The target was the response regulator receiver protein from Desulfonatronospira.

Target sequence: MTTSQVLFISTEDHDEQVQNMLVDYGVQVTKISSMQELKEPETKGEYSIVFLDLDLPCVSNNSIYWLRKMTGQAWIIGLSSKRYHPELKESMRSDIFAVLGKPAHSRELQYCLHSLFDLQDG

Starting antibody Fv, numbered sequentially along each chain: VH: EVQLVESGGGLMRPGGSLKLSCAASGFTFSDYEMSWVRQTPEKRLEWVAYISDDGEDIYYADTEKGRFTISRDNAKNTLYLQLSSLKIEDTAMYYCVRLPYAVLLLEYWGQGTSVTVSS VL: DIKMTQSPSSMYASLGERVTFTCKASQDISGHLSWFQQRPGKSPKTLIYRAKFKHDGVPSRFSGSGSGQDYSLTISSLEYEDMGVYFCLQHYDEPYTFGGGTKLELK

The predicted pose of the binder on its target:
């Protein structure tokens, strides 16, 4: 069993850069295509970080709230084609740590990962 | 290596207009959201305006409603603030500020350009 | 608008002392708070974001803490270059608003 798990919820290929960078952190990475897959026993559990594709049709304040509960209060990093999400204001306040573009800028991604993993190490 | 250089400030009478510019270098300007923040002579910091990376989303602080216009020219790596109907309370150092891609903090601040409004 | 209160407006400390700045929000801002340092004659620089995460290049002697309405910035051992004014900013809701600042001076 790994002590740190990272979850990707996306149907797109451009998240490979993020997954490759995560290999350097020695974490286990799980990728699923929808939040519904978290009900399956093999994906159910606690996660440290969730990368959530905000362009997915199921994304809403309610589904993000549910996602945090189902993952053991994981830090959520949004991946999005748009930077501004007024429809997700509640989630931005309570549940989402940061929103990155598609593809993510390496420096900003490293900054987020460094911040979150240093906190866990600290 | 990130550099933000503001210009266009000066001494103005109330009711006047100025256009401030911020020249950006050392990063891909078109990938970043930007803001203007000002610092009064009393050293208080006030958020003035925000613009998204593509210029499609814009916000103003309530006190600047209708008098200021933020814009950007991504081809010239330049951020702008048009100040109109200037008031004495608009006297401040105006800073251009880069926001991170994640829109969570004011990441890099420019050098500032001074605007003085007096009669 | 969310009001951010910093007190005191000035404080004095000696090199090597532990210094703590405080910032209080008028409502719960759920850790959406940044700290900035402005050295004399310079523009502000970001020290801390999201209440506790250090910005790139910030010395280890700086740390942030707090939750809800009450936040702190600590310098574990004051150095000469730490003189200046320290501001907090809430980025929980627009308009984003700053505290009034606390000026740090040497004894």
């Amino acid at each position: 069993m790994t002590t740190s798990q990272v979850l990707f919820i996306s149907t797109e290929d451009h998240d490979e850069q993020v997954q490759n960078m995560l290999v350097d952190y020695g974490v286990q990475v799980t990728k699923i295509s929808s939040m519904q897959e978290l009900k399956e026993p093999e994906t159910k559990g606690e996660y440290s970080i969730v990368f959530l594709d905000l362009d997915l049709p199921c994304v809403s304040n309610n589904s993000i709230y549910w996602l945090r509960k189902m993952t053991g209060q994981a830090w959520i990093i949004g991946l999005s084609s748009k930077r501004y999400h007024p429809e997700l204001k509640e989630s931005m306040r309570s549940d989402i740590f940061a929103v990155l573009g598609k593809p993510a800028h390496s420096r900003e991604l490293q900054y987020c990962l460094h911040s979150l993993f240093d906190l866990q190490d600290g | 290596e990130v550099q933000l250089v503001e210009s266009g400030g000066g001494l103005m009478r109330p009711g006047g207009s100025l256009k401030l510019s911020c020249a950006a270098s050392g990063f891909t300007f078109s990938d970043y959201e930007m803001s203007w923040v000002r610092q009064t002579p009393e050293k208080r910091l006030e958020w003035v305006a925000y613009i998204s990376d593509d210029g499609e989303d814009i916000y103003y602080a309530d006190t600047e409603k209708g008098r200021f216009t933020i814009s950007r020219d991504n081809a010239k790596n330049t951020l702008y603030l048009q100040l109109s109907s200037l008031k004495i309370e608009d006297t401040a150092m105006y800073y251009c500020v880069r926001l991170p891609y994640a829109v969570l903090l004011l990441e890099y601040w420019g050098q500032g350009t001074s605007v003085t409004v007096s009669s | 608008d969310i009001k951010m209160t910093q007190s005191p407006s000035s404080m004095y400390a000696s090199l090597g002392e532990r210094v703590t700045f405080t910032c209080k929000a008028s409502q719960d801002i759920s850790g959406h708070l940044s700290w900035f340092q402005q050295r004399p004659g310079k523009s502000p620089k970001t020290l801390i974001y999201r209440a506790k995460f250090k910005h790139d290049g910030v010395p280890s002697r700086f740390s942030g803490s707090g939750s809800g309405q009450d936040y702190s910035l600590t310098i574990s051992s004051l150095e000469y270059e730490d003189m200046g004014v320290y501001f907090c900013l809430q980025h929980y809701d627009e308009p984003y608003t700053f505290g009034g600042g606390t000026k740090l001076e040497l004894k």

All structures and outcomes here were computed, with each verdict resting on a predicted interface rather than an assay.

## Round 1

Heavy Tyr108 to Leu was paired with light Tyr49 to Phe. Tyr108 had grazed target Arg107, while Tyr49 lay against target Tyr111 and hydrogen-bonded to Ser115. The calculation disfavored the pair. No reliable binding arrangement emerged; losing the Tyr49 hydroxyl may have contributed.

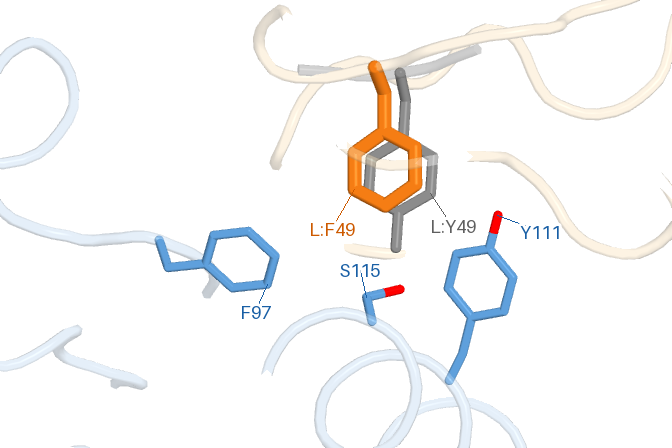
Light Tyr49 to Phe near target Phe97, Tyr111 and Ser115, with the old side chain gray, the new one orange and target residues blue. Each close-up shows one of several predicted models, with close polar atoms joined by dashes; only those that persist from model to model count as bonds in the text.

## Round 2

The substitutions were heavy Asp57 to His, light His55 to Tyr and light Asp56 to Met. On the target, Asp57 had contacted Tyr84, His55 had brushed Tyr111, and Asp56 had touched Tyr111 and formed a salt bridge with Arg107. The set was predicted to be beneficial and became the template. His57 retained its neighbor, Tyr55 settled against Tyr111, and Met56 met both Arg107 and Tyr111. Fuller packing around that target ring may have helped.

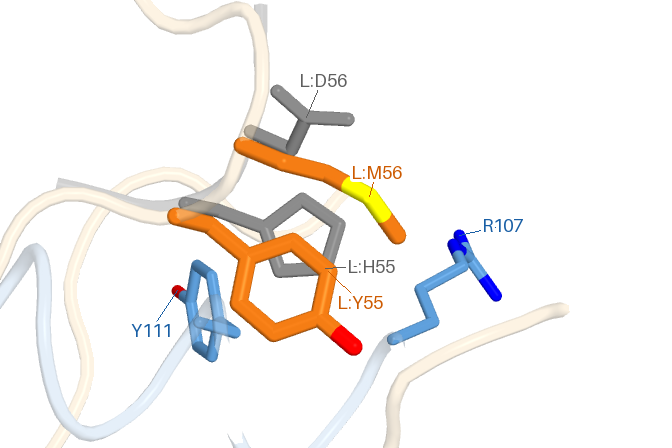
Light Asp56 to Met and His55 to Tyr, with target Arg107 and Tyr111.

## Round 3

Light Tyr92 to Arg accompanied light Asp93 to Ser. Tyr92 had rested against target Arg93 and made a backbone hydrogen bond to it; Asp93 had formed salt bridges with target Lys89 and Arg93. The variant was expected to be a much weaker binder. Its placement was uncertain, plausibly because it removed an acid and added a positive charge beside a basic patch.

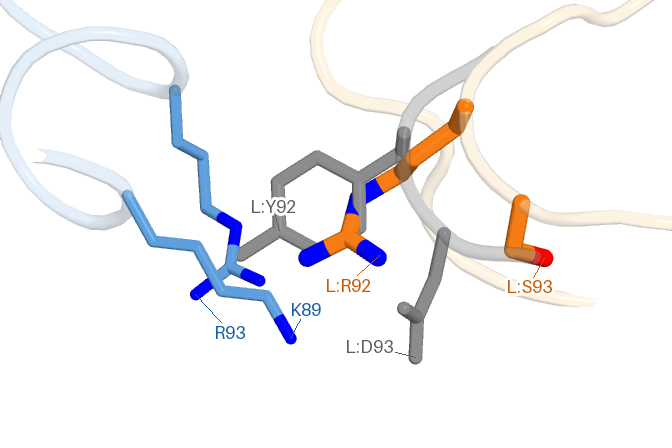
Light Tyr92 to Arg and Asp93 to Ser, with target Lys89 and Arg93.

## Round 4

Heavy Pro100 to Leu was combined with light Tyr49 to His. The proline backbone had hydrogen-bonded to target Arg83, and the framework tyrosine had engaged target Phe97, Tyr111 and Ser115. Favored by the calculation, this pair entered the template. Leu100 lay against target Arg107 and Glu108, while His49 both touched and hydrogen-bonded to Tyr111. Heavy Tyr108 also gained a hydrogen bond to Arg107. A closer fit to this helix apparently outweighed the losses, including the light Asp93 bridge to target Lys89.

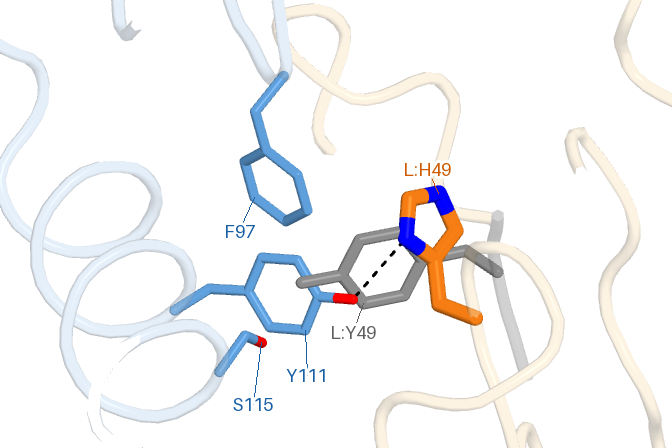
Light Tyr49 to His, with target Phe97, Tyr111 and Ser115.

## Round 5

Heavy Leu100 to Asn altered only the CDR-H3 residue lying against target Arg107 and Glu108. It was predicted to be strongly deleterious, and the complex could not be modelled reliably. Although both neighbors were charged, their side-chain carbons probably suited a nonpolar partner better than an amide.

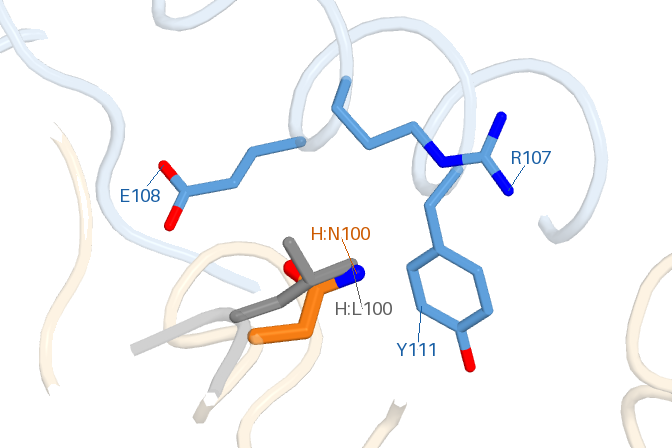
Heavy Leu100 to Asn, overlaid on the template's pose, with target Arg107, Glu108 and Tyr111.

## Round 6

Heavy Tyr32 to Phe and heavy Tyr108 to Ile replaced, respectively, a contact with target His105 and a hydrogen bond to target Arg107. The variant was expected to be a stronger binder and became the template. Phe32 reached both His105 and Arg107, whereas Ile108 made no lasting target contact. The broader ring contact may have compensated for the lost bond.

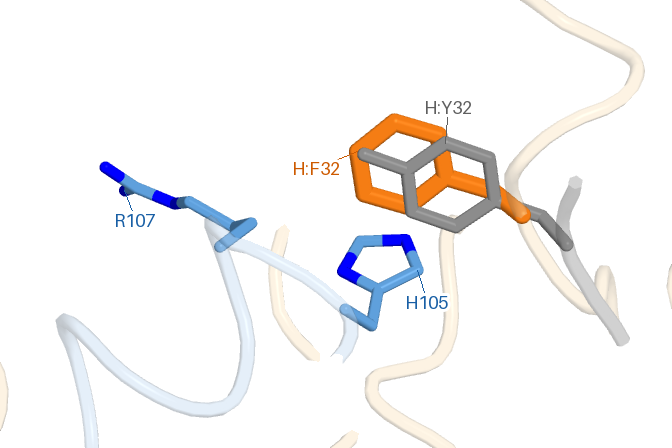
Heavy Tyr32 to Phe, with target His105 and Arg107.

## Round 7

Heavy Tyr101 to Phe removed a hydroxyl from CDR-H3. The tyrosine had lain along target Arg83 and hydrogen-bonded to its backbone, while its own backbone bonded to target Glu108. The calculation favored the substitution, which was carried forward. Phe101 kept the Arg83 packing and the Glu108 bond. The hydroxyl's bond was thus dispensable, perhaps because it did not repay the cost of shedding water.

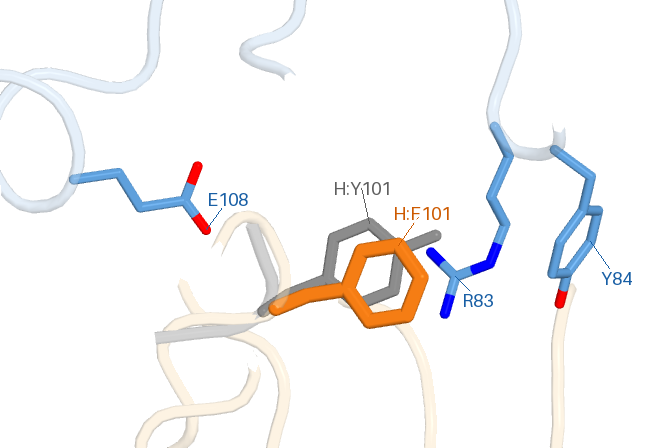
Heavy Tyr101 to Phe, with target Arg83, Tyr84 and Glu108.

## Round 8

Heavy Phe101 to Leu, heavy Ala102 to Met and light His49 to Tyr were tested together. Phe101 had contacted target Arg83, both heavy residues had made backbone hydrogen bonds to target Glu108, and His49 had bonded to target Tyr111. The calculation strongly disfavored the combination and gave no dependable arrangement. Losing the ring at 101, crowding at 102 or disrupting the histidine bond could each have been responsible.

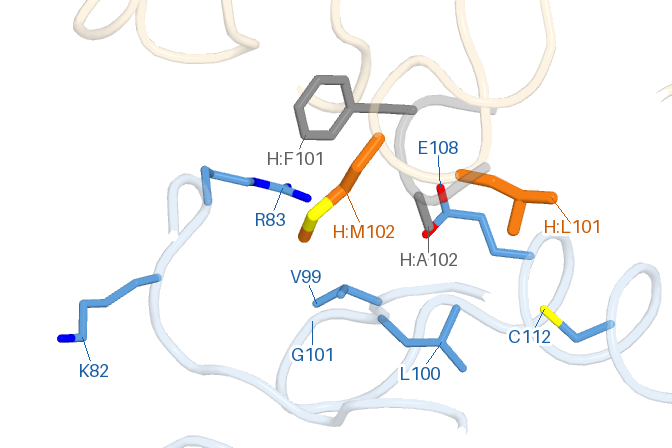
Heavy Phe101 to Leu and Ala102 to Met, with target residues including Arg83, Val99, Glu108 and Cys112.

## Round 9

Heavy Phe32 to Tyr and heavy Ile108 to Tyr reversed round 6. Phe32 had touched target His105 and Arg107; Ile108 had no persistent partner. A weaker binder was expected. Tyr32 retained only His105, and Tyr108 merely skimmed Arg107. Reduced packing against that arginine may have mattered, despite a new backbone bond between heavy Ala102 and target Val99.

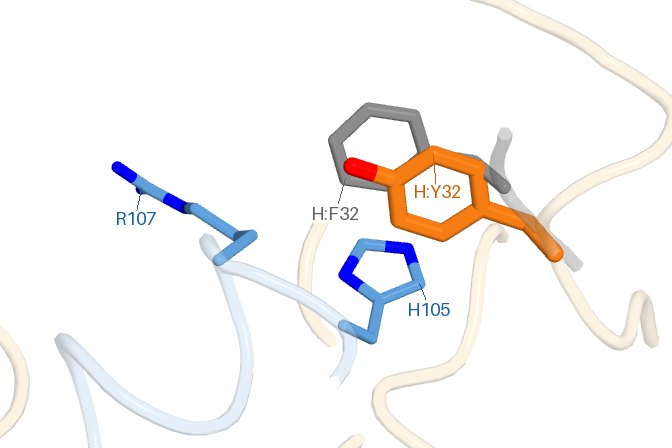
Heavy Phe32 to Tyr, with target His105 and Arg107.

## Round 10

Light Met56 to Asp restored the starting residue in CDR-L2, where methionine had been touching target Tyr111 and His114. The substitution was predicted to be neutral and was not kept. Asp56 regained its salt bridge with target Arg107, apparently a fair exchange for the packing. This suggested that the round 2 gain owed more to the other two substitutions.

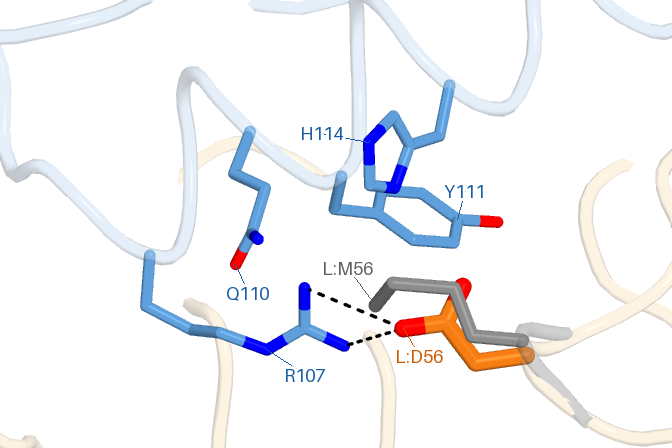
Light Met56 to Asp, with target Arg107, Gln110, Tyr111 and His114.

## Round 11

Heavy Phe32 to Tyr was paired with light Leu33 to Val. The phenylalanine had contacted target His105 and Arg107, while the leucine had no regular target contact. The pair was predicted to be markedly deleterious. Tyr32 again touched only His105, and Val33 stayed off the target. Heavy Asp31 lost its backbone bond to His105, and light Arg50 its packing with target Phe97, suggesting a subtle shift in the loops.

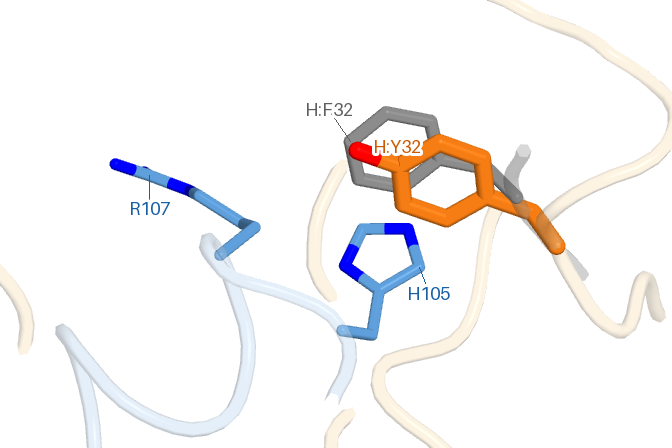
Heavy Phe32 to Tyr beside target His105 and Arg107.

## Round 12

Heavy Phe101 to Leu came with heavy Glu107 to Thr. Phe101 had engaged target Arg83 and Glu108, and Glu107 had formed a salt bridge with target Arg107. The result was strongly disfavored by the calculation, with no trustworthy placement. As in round 8, the ring at 101 may have been missed, but the lost charge pair was an equally plausible cause.

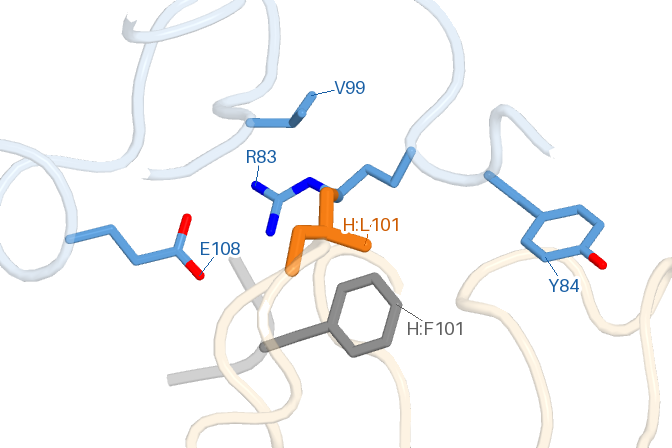
Heavy Phe101 to Leu, with target Arg83, Tyr84, Val99 and Glu108.

## Round 13

The substitutions were heavy Tyr50 to Phe and light Phe53 to Pro. Tyr50 had only grazed target Arg83, whereas Phe53 had nestled among target Trp75, Phe97, Ser115, Leu116 and Leu119. A far weaker binder was expected. Phe50 made no sustained contact, and Pro53 kept just Ser115 and Leu119. Vacating much of this hydrophobic patch was the likelier cause.

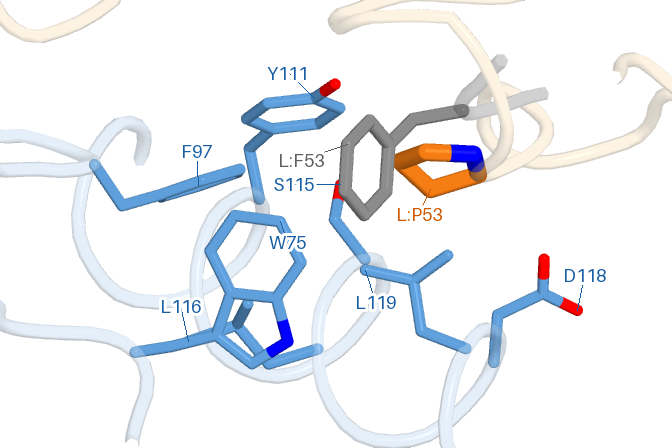
Light Phe53 to Pro, with target residues including Trp75, Phe97, Ser115, Leu116 and Leu119.

## Round 14

This round combined heavy Phe32 to Tyr, heavy Glu33 to Asp, light Leu33 to Val and light Tyr92 to Glu. On the target, Phe32 had touched His105 and Arg107, Glu33 had formed a salt bridge with Arg83, and Tyr92 had lain against Arg93; Leu33 had no steady partner. The set was predicted to be beneficial and became the template.

Tyr32 held both contacts this time, Asp33 preserved the bridge, and Val33 remained off the target. Glu92 kept the packing and added a salt bridge to target Arg93, while light Asp93 lost its own. Heavy His57 and Phe101 gained contact with target Tyr84, and heavy Val103 with Phe97. Because the other two substitutions had been disfavored in round 11, one or both new acids probably made the difference.

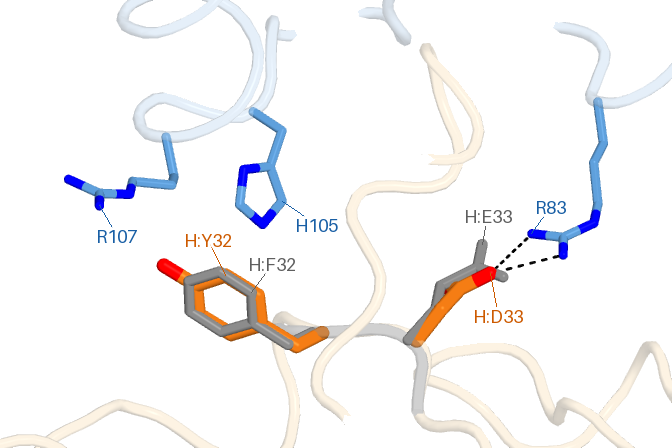
Heavy Phe32 to Tyr and Glu33 to Asp, with target Arg83, His105 and Arg107.

## Round 15

Heavy Leu99 to Ile and light Lys52 to Gln changed two residues without persistent target contacts. The predicted effect was neutral, so the template stood. Ile99 stayed clear of the target and Gln52 only brushed target Trp75 and Leu119, probably too lightly to matter.

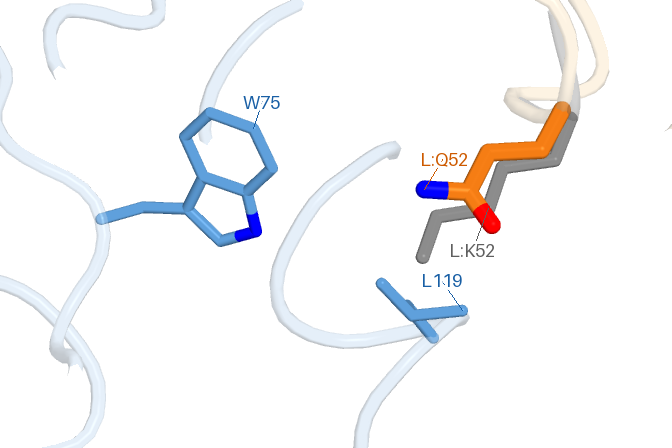
Light Lys52 to Gln, with target Trp75 and Leu119.

## Round 16

Heavy Ile108 to Tyr accompanied light Lys52 to Gln, again replacing residues that lacked steady partners. The calculation neither favored nor disfavored the pair, and it was not retained. Tyr108 made no lasting contact and Gln52 skimmed target Leu119, consistent with both positions being peripheral.

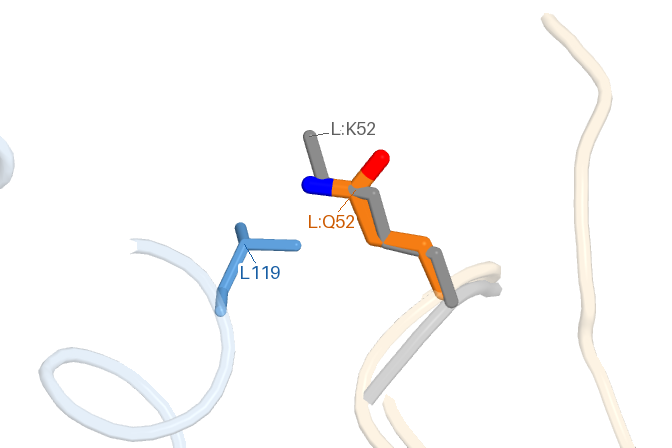
Light Lys52 to Gln, with target Leu119.

## Round 17

Heavy His57 to Trp and Phe101 to Tyr were combined with light Phe53 to Asn and Met56 to Asn. Both heavy residues had contacted target Arg83 and Tyr84. Phe53 had met target Trp75, Phe97, Ser115 and Leu116, and Met56 had touched target Gln110 and His114. The variant was predicted to be strongly deleterious. Both heavy positions lost Tyr84, although Tyr101 regained its bond to the Arg83 backbone. Asn53 kept only Ser115, and Asn56 had no stable contact. The loss of hydrophobic packing at 53 echoed round 13, though its share could not be isolated.

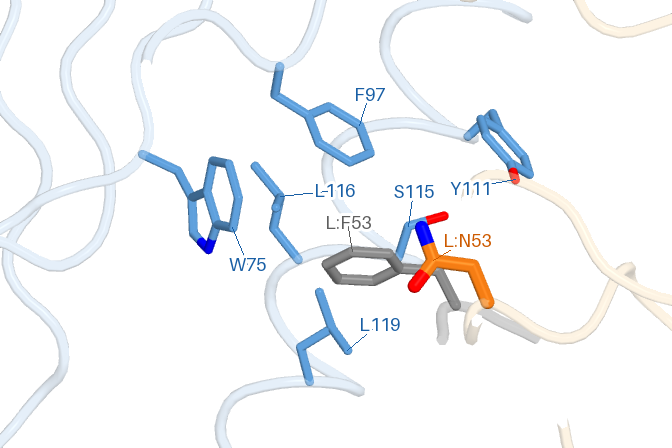
Light Phe53 to Asn, with target Trp75, Phe97, Tyr111, Ser115, Leu116 and Leu119.

## Final design and target preferences

The round 14 template was the best overall, expected to be a much stronger binder than the starting antibody, with a confidently modelled interface. It carried the new residues heavy Asp33, His57, Leu100, Phe101 and Ile108, and light Val33, His49, Tyr55, Met56 and Glu92.

Final sequence: VH: EVQLVESGGGLMRPGGSLKLSCAASGFTFSDYDMSWVRQTPEKRLEWVAYISDDGEHIYYADTEKGRFTISRDNAKNTLYLQLSSLKIEDTAMYYCVRLLFAVLLLEIWGQGTSVTVSS VL: DIKMTQSPSSMYASLGERVTFTCKASQDISGHVSWFQQRPGKSPKTLIHRAKFKYMGVPSRFSGSGSGQDYSLTISSLEYEDMGVYFCLQHEDEPYTFGGGTKLELK

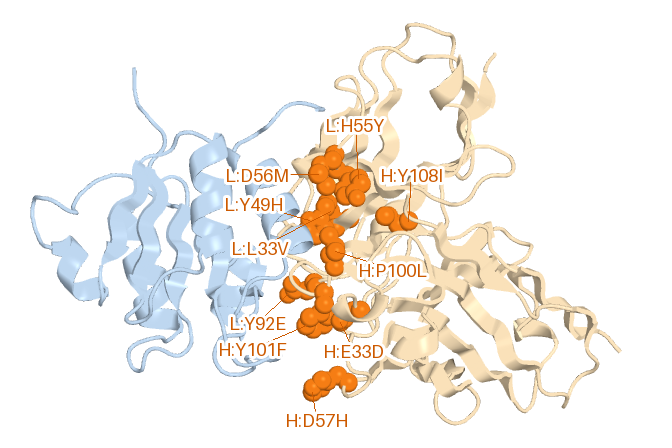
The final complex, with the target pale blue, the binder pale orange and side chains differing from the start as orange spheres.

The predictions favored nonpolar packing flanked by acids. The clearest evidence, from single substitutions, supported Leu over Asn at heavy 100, against target Arg107, Glu108 and Tyr111, and Phe over Tyr at heavy 101, beside target Arg83 and Tyr84. Combined substitutions pointed to an aromatic ring at light 53 for the target's Trp75, Phe97 and Leu116 patch, and to light His49 and Tyr55 around target Tyr111. Heavy 32 did best when its ring reached both target His105 and Arg107.

Each of three target arginines had an acidic partner in the best model: heavy Asp33 for Arg83, heavy Glu107 for Arg107, and light Asp28 and Glu92 for Arg93. Light 56 accepted Met or Asp, and light 52 and heavy 99 and 108 appeared tolerant. The calculations argued against Asn at heavy 100 and, less directly, against losing the rings at heavy 101 or light 53, removing the acid at heavy 107, or making the light chain more positive opposite target Lys89 and Arg93.